# A minibinder for an SCP2 domain-containing protein from Deinococcus

Target sequence: MQRVTPPLRFSAAQLQDVLGRVYAEVGDEPQAAVLGTRRLTLAFAFSEPELHLTVDGRSGQAVVRVGADAPAPDLTFYLAGENIDRFWRGDLNPLTALAAGQLRIEGPLLTALALAPALPALQARYRDLTAVWRAPPR

Starting binder: HPLTKEEKLEILERKVEEIFRKAEEEYEEEKEKGEVDEEELEEDMEPLEEAKSKFYYLIREEYRRQ

This is the structural model for those sequences.
């Protein structure tokens, strides 16, 4: 019987901490260079928990901030509940999620697709950081 | 009657194709404006074409598994 790892649920503080560390630890890795090279500002508007994060690439490096105090973002990503963990751990295909309404994007889709090369590195870091929190199979 | 697996795949394919079409429309709009360097704009098309290739490969594999 194949086991399916249940999605993690976060408090807002936990989610902020995890994603802040993901972006800090990816740094200047070549796969993630597009975040800073394009000098883009991304917003993540999460529900369950309620949290708004900004990933600010205007300096050439991705800097994570809480709240909507940053300039208008180039892209806003909406994710809710268990889909937050599913997306970041790599179990939720972005195109399928968009088609099913599990992910919503405001902003140019061509720009969002151009960020795709950075996603595997971010997701790998996320999986490493969250591995200790997953319950062992029973 | 609930949707069959084939019907669900067809609906998914159509919705994803609309996403690709919108991204292609954005490309044409930016190209017409001429405000972005042409070389940079063409670089943005590479991830789109890769996403399309990967998606159609996966869809074809799903149909084959039936």

Every structure and binding outcome here was computed, and nothing was measured.

## Helix 1 and the target's alanine pair

The first mutant had isoleucine in place of binder Leu12, which touched target Thr96, and serine in place of Phe20, which lay against target Leu95. It came out ahead in the prediction and became the parent, the design on which further changes were made. Ile12 met target Ala99 and Ala100, while Ser20 made no lasting contact and binder Ile19 added target Leu95 and Ala99. A closer fit along helix 1 may have outweighed some lost helix 2 contacts.

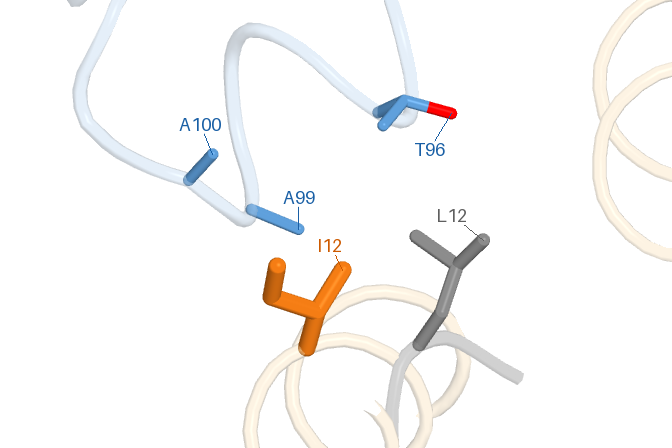
Isoleucine (orange) in place of Leu12 (gray), with target Thr96, Ala99 and Ala100 (blue). Only one of the repeated predictions is pictured each time, with dashes for its possible hydrogen bonds; only those that persist from model to model count as bonds in the text.

Next came valine in place of Ile12, which covered those two alanines, and aspartate in place of Glu30, which touched target Leu110. The calculation strongly disfavored the pair and gave no reliable binding arrangement. Each change removed a carbon, so lost reach was a possible cause.

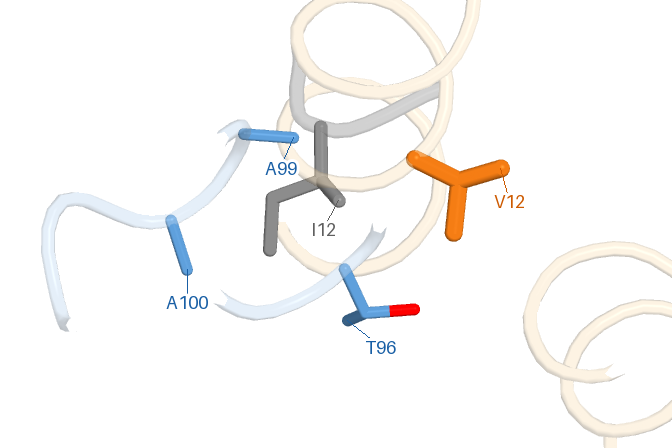
Valine in place of Ile12, overlaid on the parent's pose, with target Thr96, Ala99 and Ala100.

Another mutant put arginine in place of Lys15, leucine in place of Glu49 and glutamate in place of Lys54. Lys15 had rested on target Ala99, Glu49 had no regular partner, and Lys54 grazed target Asn93. Predicted to bind more tightly, this became the parent. Arg15 hydrogen-bonded to the backbone of target Ala99, and Glu54 to target Asn93, while Leu49 stayed clear. The new bonds plausibly explained the gain.

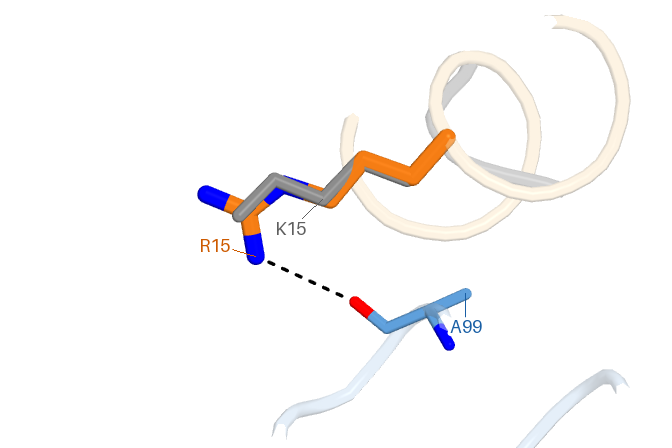
Arginine in place of Lys15, with target Ala99.

## The target's leucine patch

Valine in place of Glu26 was paired with glutamine in place of Leu48. Glu26 had touched target Pro108 and hydrogen-bonded to the backbone of target Leu109 and Leu110; Leu48 lay against target Leu95 and Leu113. The mutant fell far behind in the prediction, with no dependable complex. Valine's side chain cannot accept hydrogen bonds and glutamine is a polar partner for leucines, so either could have been responsible.

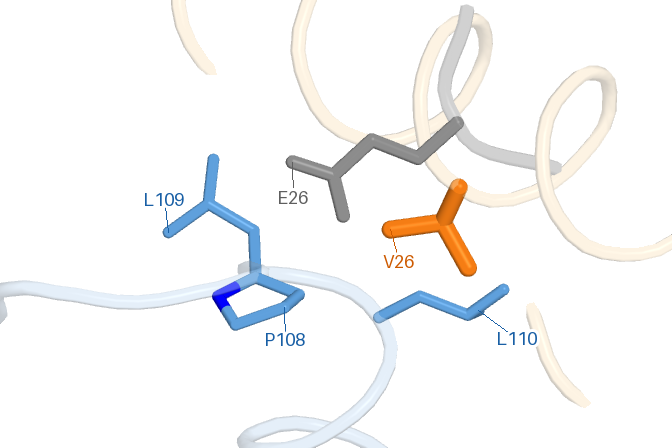
Valine in place of Glu26, overlaid on the parent's pose, with target Pro108, Leu109 and Leu110.

The next changes were phenylalanine in place of Ile19, tryptophan in place of Asp44 and serine in place of Phe55. Ile19 had touched target Leu95, Leu98 and Ala99, Asp44 formed a salt bridge with target Arg38, and Phe55 met target Thr96. Predicted binding was weaker. Both new aromatic residues found contacts, but Ser55 only skimmed the target, and the salt bridges from binder positions 40 and 44 to target Arg38 disappeared. Added bulk apparently did not make up for lost charge pairing.

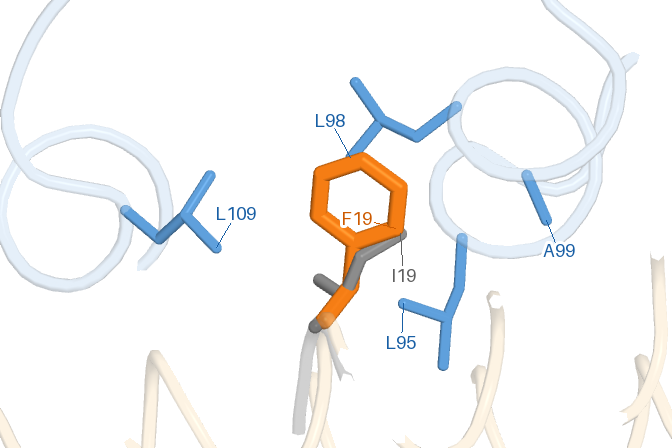
Phenylalanine in place of Ile19, with target Leu95, Leu98, Ala99 and Leu109.

One mutant combined aspartate in place of both Glu10 and Glu26, glycine in place of Val16 and leucine in place of Pro47. Glu10 had no stable contact, Glu26 held the target backbone, and Val16 and Pro47 touched target Leu95 and Ala116, respectively. It was heavily disfavored by the calculation, and its placement was uncertain. Glycine may have removed packing and loosened helix 1, though its effect was not isolated.

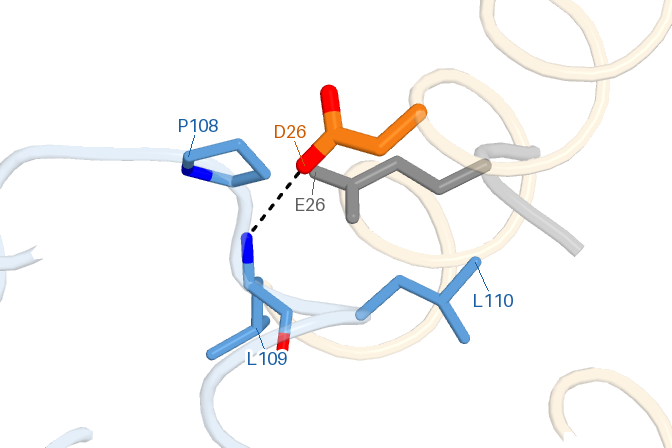
Aspartate in place of Glu26, with target Pro108, Leu109 and Leu110.

Leucine in place of Ile12 came with arginine in place of Lys22, isoleucine in place of Pro47 and tyrosine in place of Glu54. The old residues had contacted the target's alanine pair, Leu109, Ala116 and Asn93, respectively. The prediction put this mutant far behind. No trustworthy complex emerged to show why.

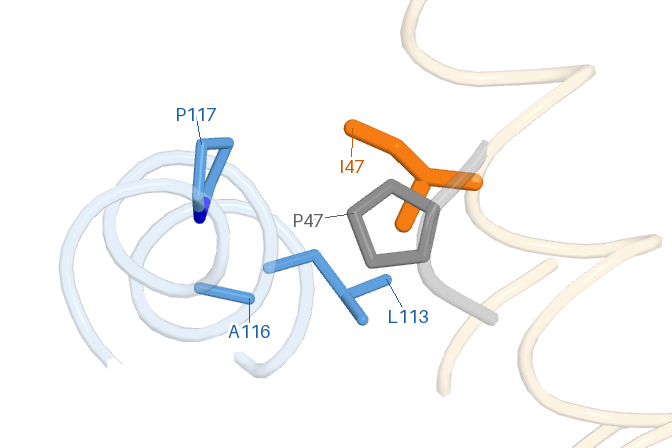
Isoleucine in place of Pro47, overlaid on the parent's pose, with target Leu113, Ala116 and Pro117.

The following mutant had valine in place of Lys22, aspartate in place of Glu40, glutamine in place of Asp44 and tyrosine in place of Leu48. Lys22 had touched target Leu109, both acids paired with target Arg38, and Leu48 met target Leu95 and Leu113. It was predicted to bind much more weakly. Val22 and Asp40 made no lasting contact, Gln44 kept only target Ala114, and Tyr48 only target Leu113. Losing both salt bridges and hydrophobic coverage probably mattered.

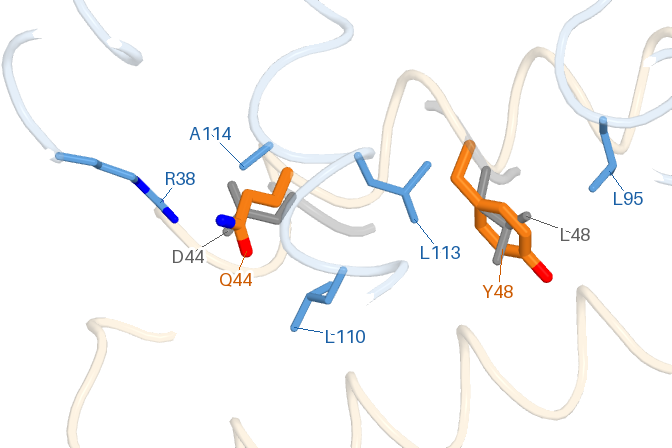
Glutamine in place of Asp44 and tyrosine in place of Leu48, with target Arg38, Leu95, Leu110, Leu113 and Ala114.

Isoleucine in place of Arg15 was tried with phenylalanine in place of Ile19, histidine in place of Tyr27 and threonine in place of Phe55. Arg15 and Ile19 had shared target Ala99, Tyr27 brushed target Leu110, and Phe55 met target Thr96. The calculation strongly favored the parent and could not place the mutant reliably. Removing arginine's hydrogen bond to the target backbone was one possible cost.

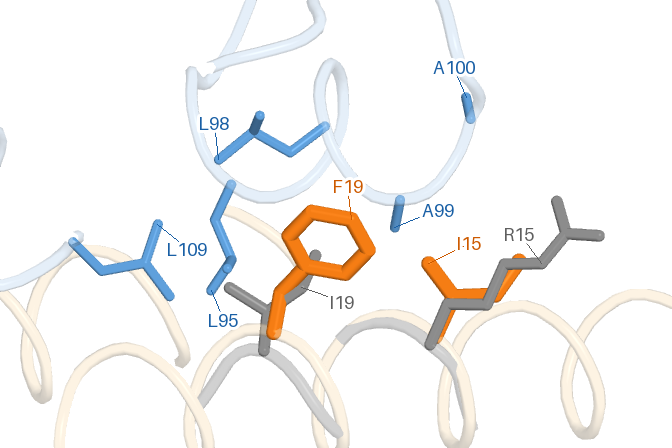
Phenylalanine in place of Ile19 and isoleucine in place of Arg15, overlaid on the parent's pose, with target Leu95, Leu98, Ala99 and Leu109.

## Helix 2 and the neighboring helix 1 contacts

Glutamine in place of Lys22 accompanied lysine in place of Ala51. Lys22 had lain along target Leu109, while Ala51 touched target Leu95 and hydrogen-bonded through its own backbone to target Asn93. This pair came out far behind in the prediction. With no credible binding arrangement, the contacts could not show which change mattered.

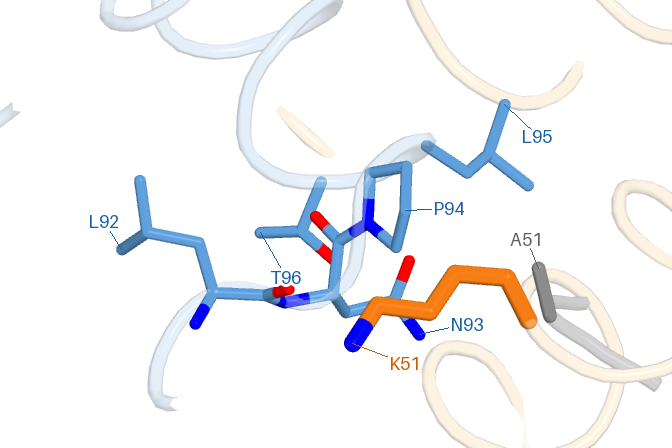
Lysine in place of Ala51, overlaid on the parent's pose, with target Leu92 through Thr96.

Next were leucine in place of Ile12, isoleucine in place of Glu40 and arginine in place of Met45. The original residues had met the target's alanine pair, Arg38 and Leu110, respectively. Much weaker binding was predicted. Leu12 retained both alanines, but Ile40 and Arg45 scarcely reached their partners, suggesting that the lost salt bridge and methionine packing were the larger costs.

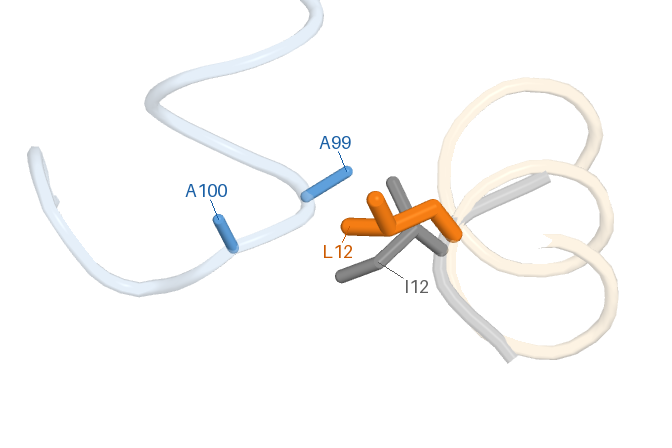
Leucine in place of Ile12, with target Ala99 and Ala100.

Another mutant carried alanine in place of Val16, phenylalanine in place of Ser20, serine in place of Pro47 and glutamine in place of Ala51. Val16 and Ala51 had touched target Leu95, Pro47 met target Ala116, and Ser20 lacked a partner. The calculation disfavored it. Phe20 reached target Leu95 and Gln51 bonded to the backbone of target Leu113, but Ala16 and Ser47 made only glancing contact. Thinner packing may have outweighed the additions.

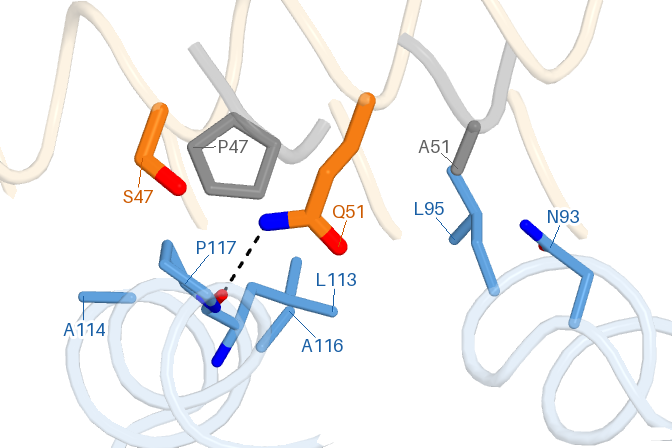
Glutamine in place of Ala51 and serine in place of Pro47, with target Asn93, Leu95, Leu113, Ala114 and Ala116.

Asparagine in place of Lys52 and methionine in place of Phe55 altered residues resting on target Leu95 and Thr96, respectively. The mutant trailed far behind in the prediction, without a well-defined complex. Lysine's long chain or phenylalanine's ring may have supported this end of helix 2.

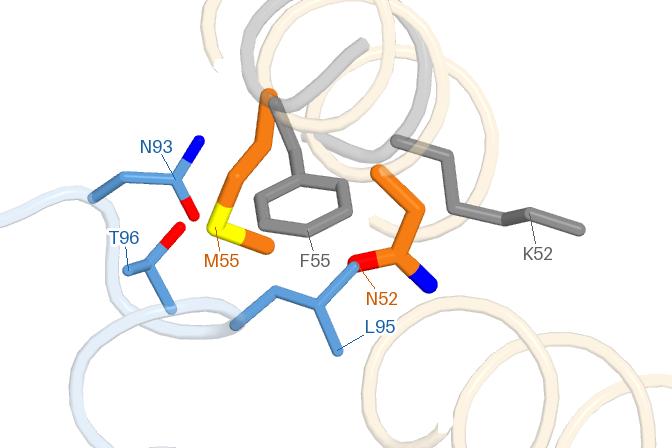
Methionine in place of Phe55 and asparagine in place of Lys52, overlaid on the parent's pose, with target Asn93, Leu95 and Thr96.

Phenylalanine in place of Ser20 was then combined with asparagine in place of Glu43, isoleucine in place of Pro47 and lysine in place of Ala51. Ser20 and Glu43 had no persistent contacts, Pro47 touched target Ala116, and Ala51 met target Asn93 and Leu95. The calculation favored this mutant, making it the parent. Phe20 covered target Leu95 and Ile47 reached target Ala114 and Pro117, while Asn43 stayed clear and Lys51 only grazed the surface. The new hydrophobic packing probably helped. Yet Phe20, Ile47 and Lys51 had each appeared in a disfavored mutant, so the accompanying changes seemed to matter.

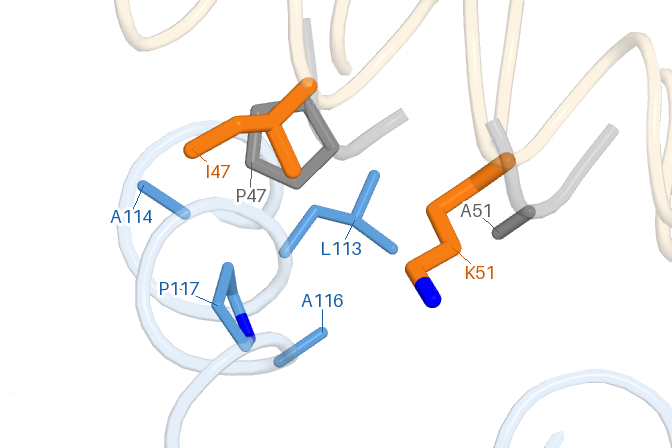
Isoleucine in place of Pro47 and lysine in place of Ala51, with the old binder overlaid on the new pose beside target Leu113, Ala114, Ala116 and Pro117.

## Around target Leu110 and Arg38

Aspartate in place of Glu26 came with alanine in place of Ser53 and isoleucine in place of Leu58. Glu26 had bonded to the backbone of target Leu109 and Leu110, Ser53 had no regular partner, and Leu58 brushed target Asn93. The mutant was predicted to bind more weakly. Asp26 kept the hydrogen bonds but shifted its packing from target Leu109 to Leu110, and the other two positions gained nothing. The shorter acid may have fitted less well.

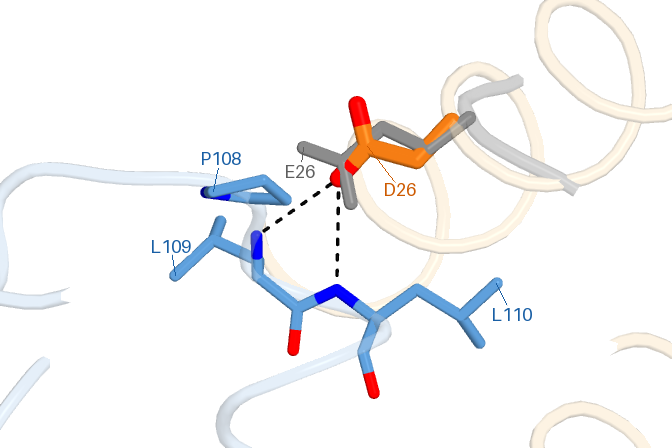
Aspartate in place of Glu26, with target Pro108, Leu109 and Leu110.

A further mutant had glutamate in place of Lys22, phenylalanine in place of both Leu41 and Met45, and leucine in place of Phe55. Lys22 had rested on target Leu109, Leu41 and Met45 grazed target Leu110, and Phe55 skimmed target Leu95 and Thr96. It was strongly disfavored by the calculation. No reliable complex was found, leaving charge reversal and aromatic crowding as guesses.

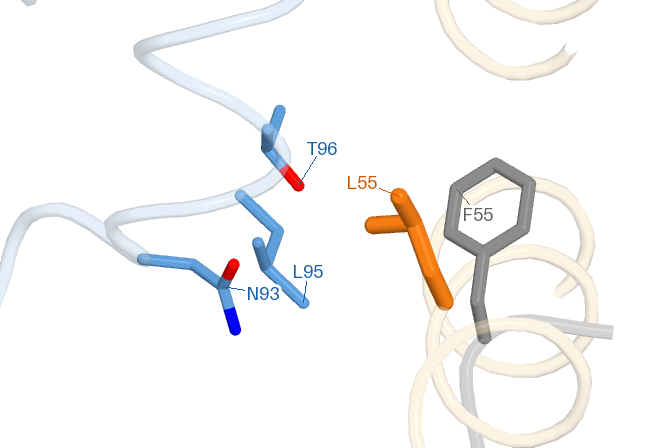
Leucine in place of Phe55, with target Asn93, Leu95 and Thr96.

Leucine in place of Phe20 joined isoleucine in place of Tyr27, glutamine in place of Glu40 and tyrosine in place of Asp44. Phe20 had covered target Leu95, Tyr27 met target Leu110, and both acids paired with target Arg38. The prediction left this mutant far behind. Leu20 kept its contact and Tyr44 hydrogen-bonded to target Arg38, but Ile27 and Gln40 hardly reached their partners. A neutral hydrogen bond was probably a poor substitute for the salt bridges.

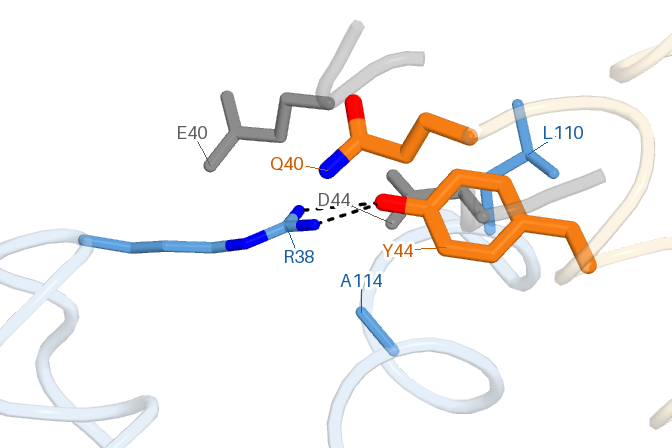
Tyrosine in place of Asp44 and glutamine in place of Glu40, with target Arg38, Leu110 and Ala114.

## The whole interface

The best design carried Ile12, Arg15, Asn43, Ile47, Leu49, Lys51 and Glu54, with the original Phe20 restored. It came out far ahead of the start in the prediction, with a confidently modelled interface.

Final binder: HPLTKEEKLEIIERRVEEIFRKAEEEYEEEKEKGEVDEEELENDMEILLEKKSEFYYLIREEYRRQ

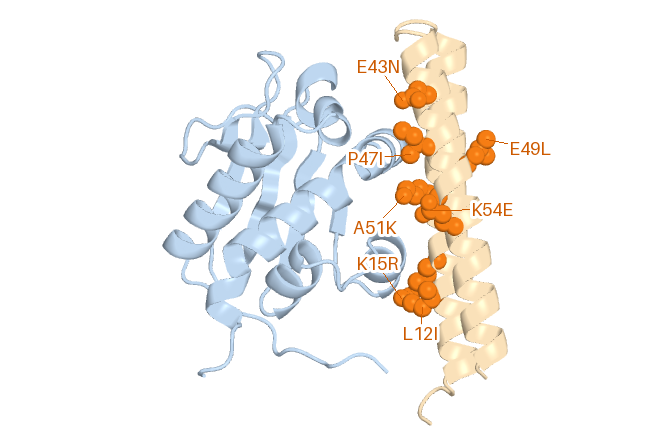
The final complex, with the target pale blue, the binder pale orange and side chains that differ from the start as orange spheres.

The predictions favored a hydrophobic face on helix 1: Ile12 against target Thr96, Ala99 and Ala100, Val16 and Phe20 against target Leu95, and Ile19 against target Leu98. Binder Lys22, presumably through its long carbon chain, joined small Ala23 and aromatic Tyr27 in covering target Leu109 and Leu110. On helix 2, aliphatic Ile47 met target Ala114 and Pro117, and Leu48 met target Leu110.

The favored polar anchors were Glu26 for the backbone of target Leu109 and Leu110, Arg15 for the backbone of target Ala99, and the acids Glu40 and Asp44 for target Arg38.

The calculation disfavored mutants that gave up those salt bridges, shortened binder Glu26 or Val16, enlarged Ile19, put a polar group at position 48, or replaced Lys22 or Phe55. Every mutant carried several changes, so these preferences were inferred from combinations.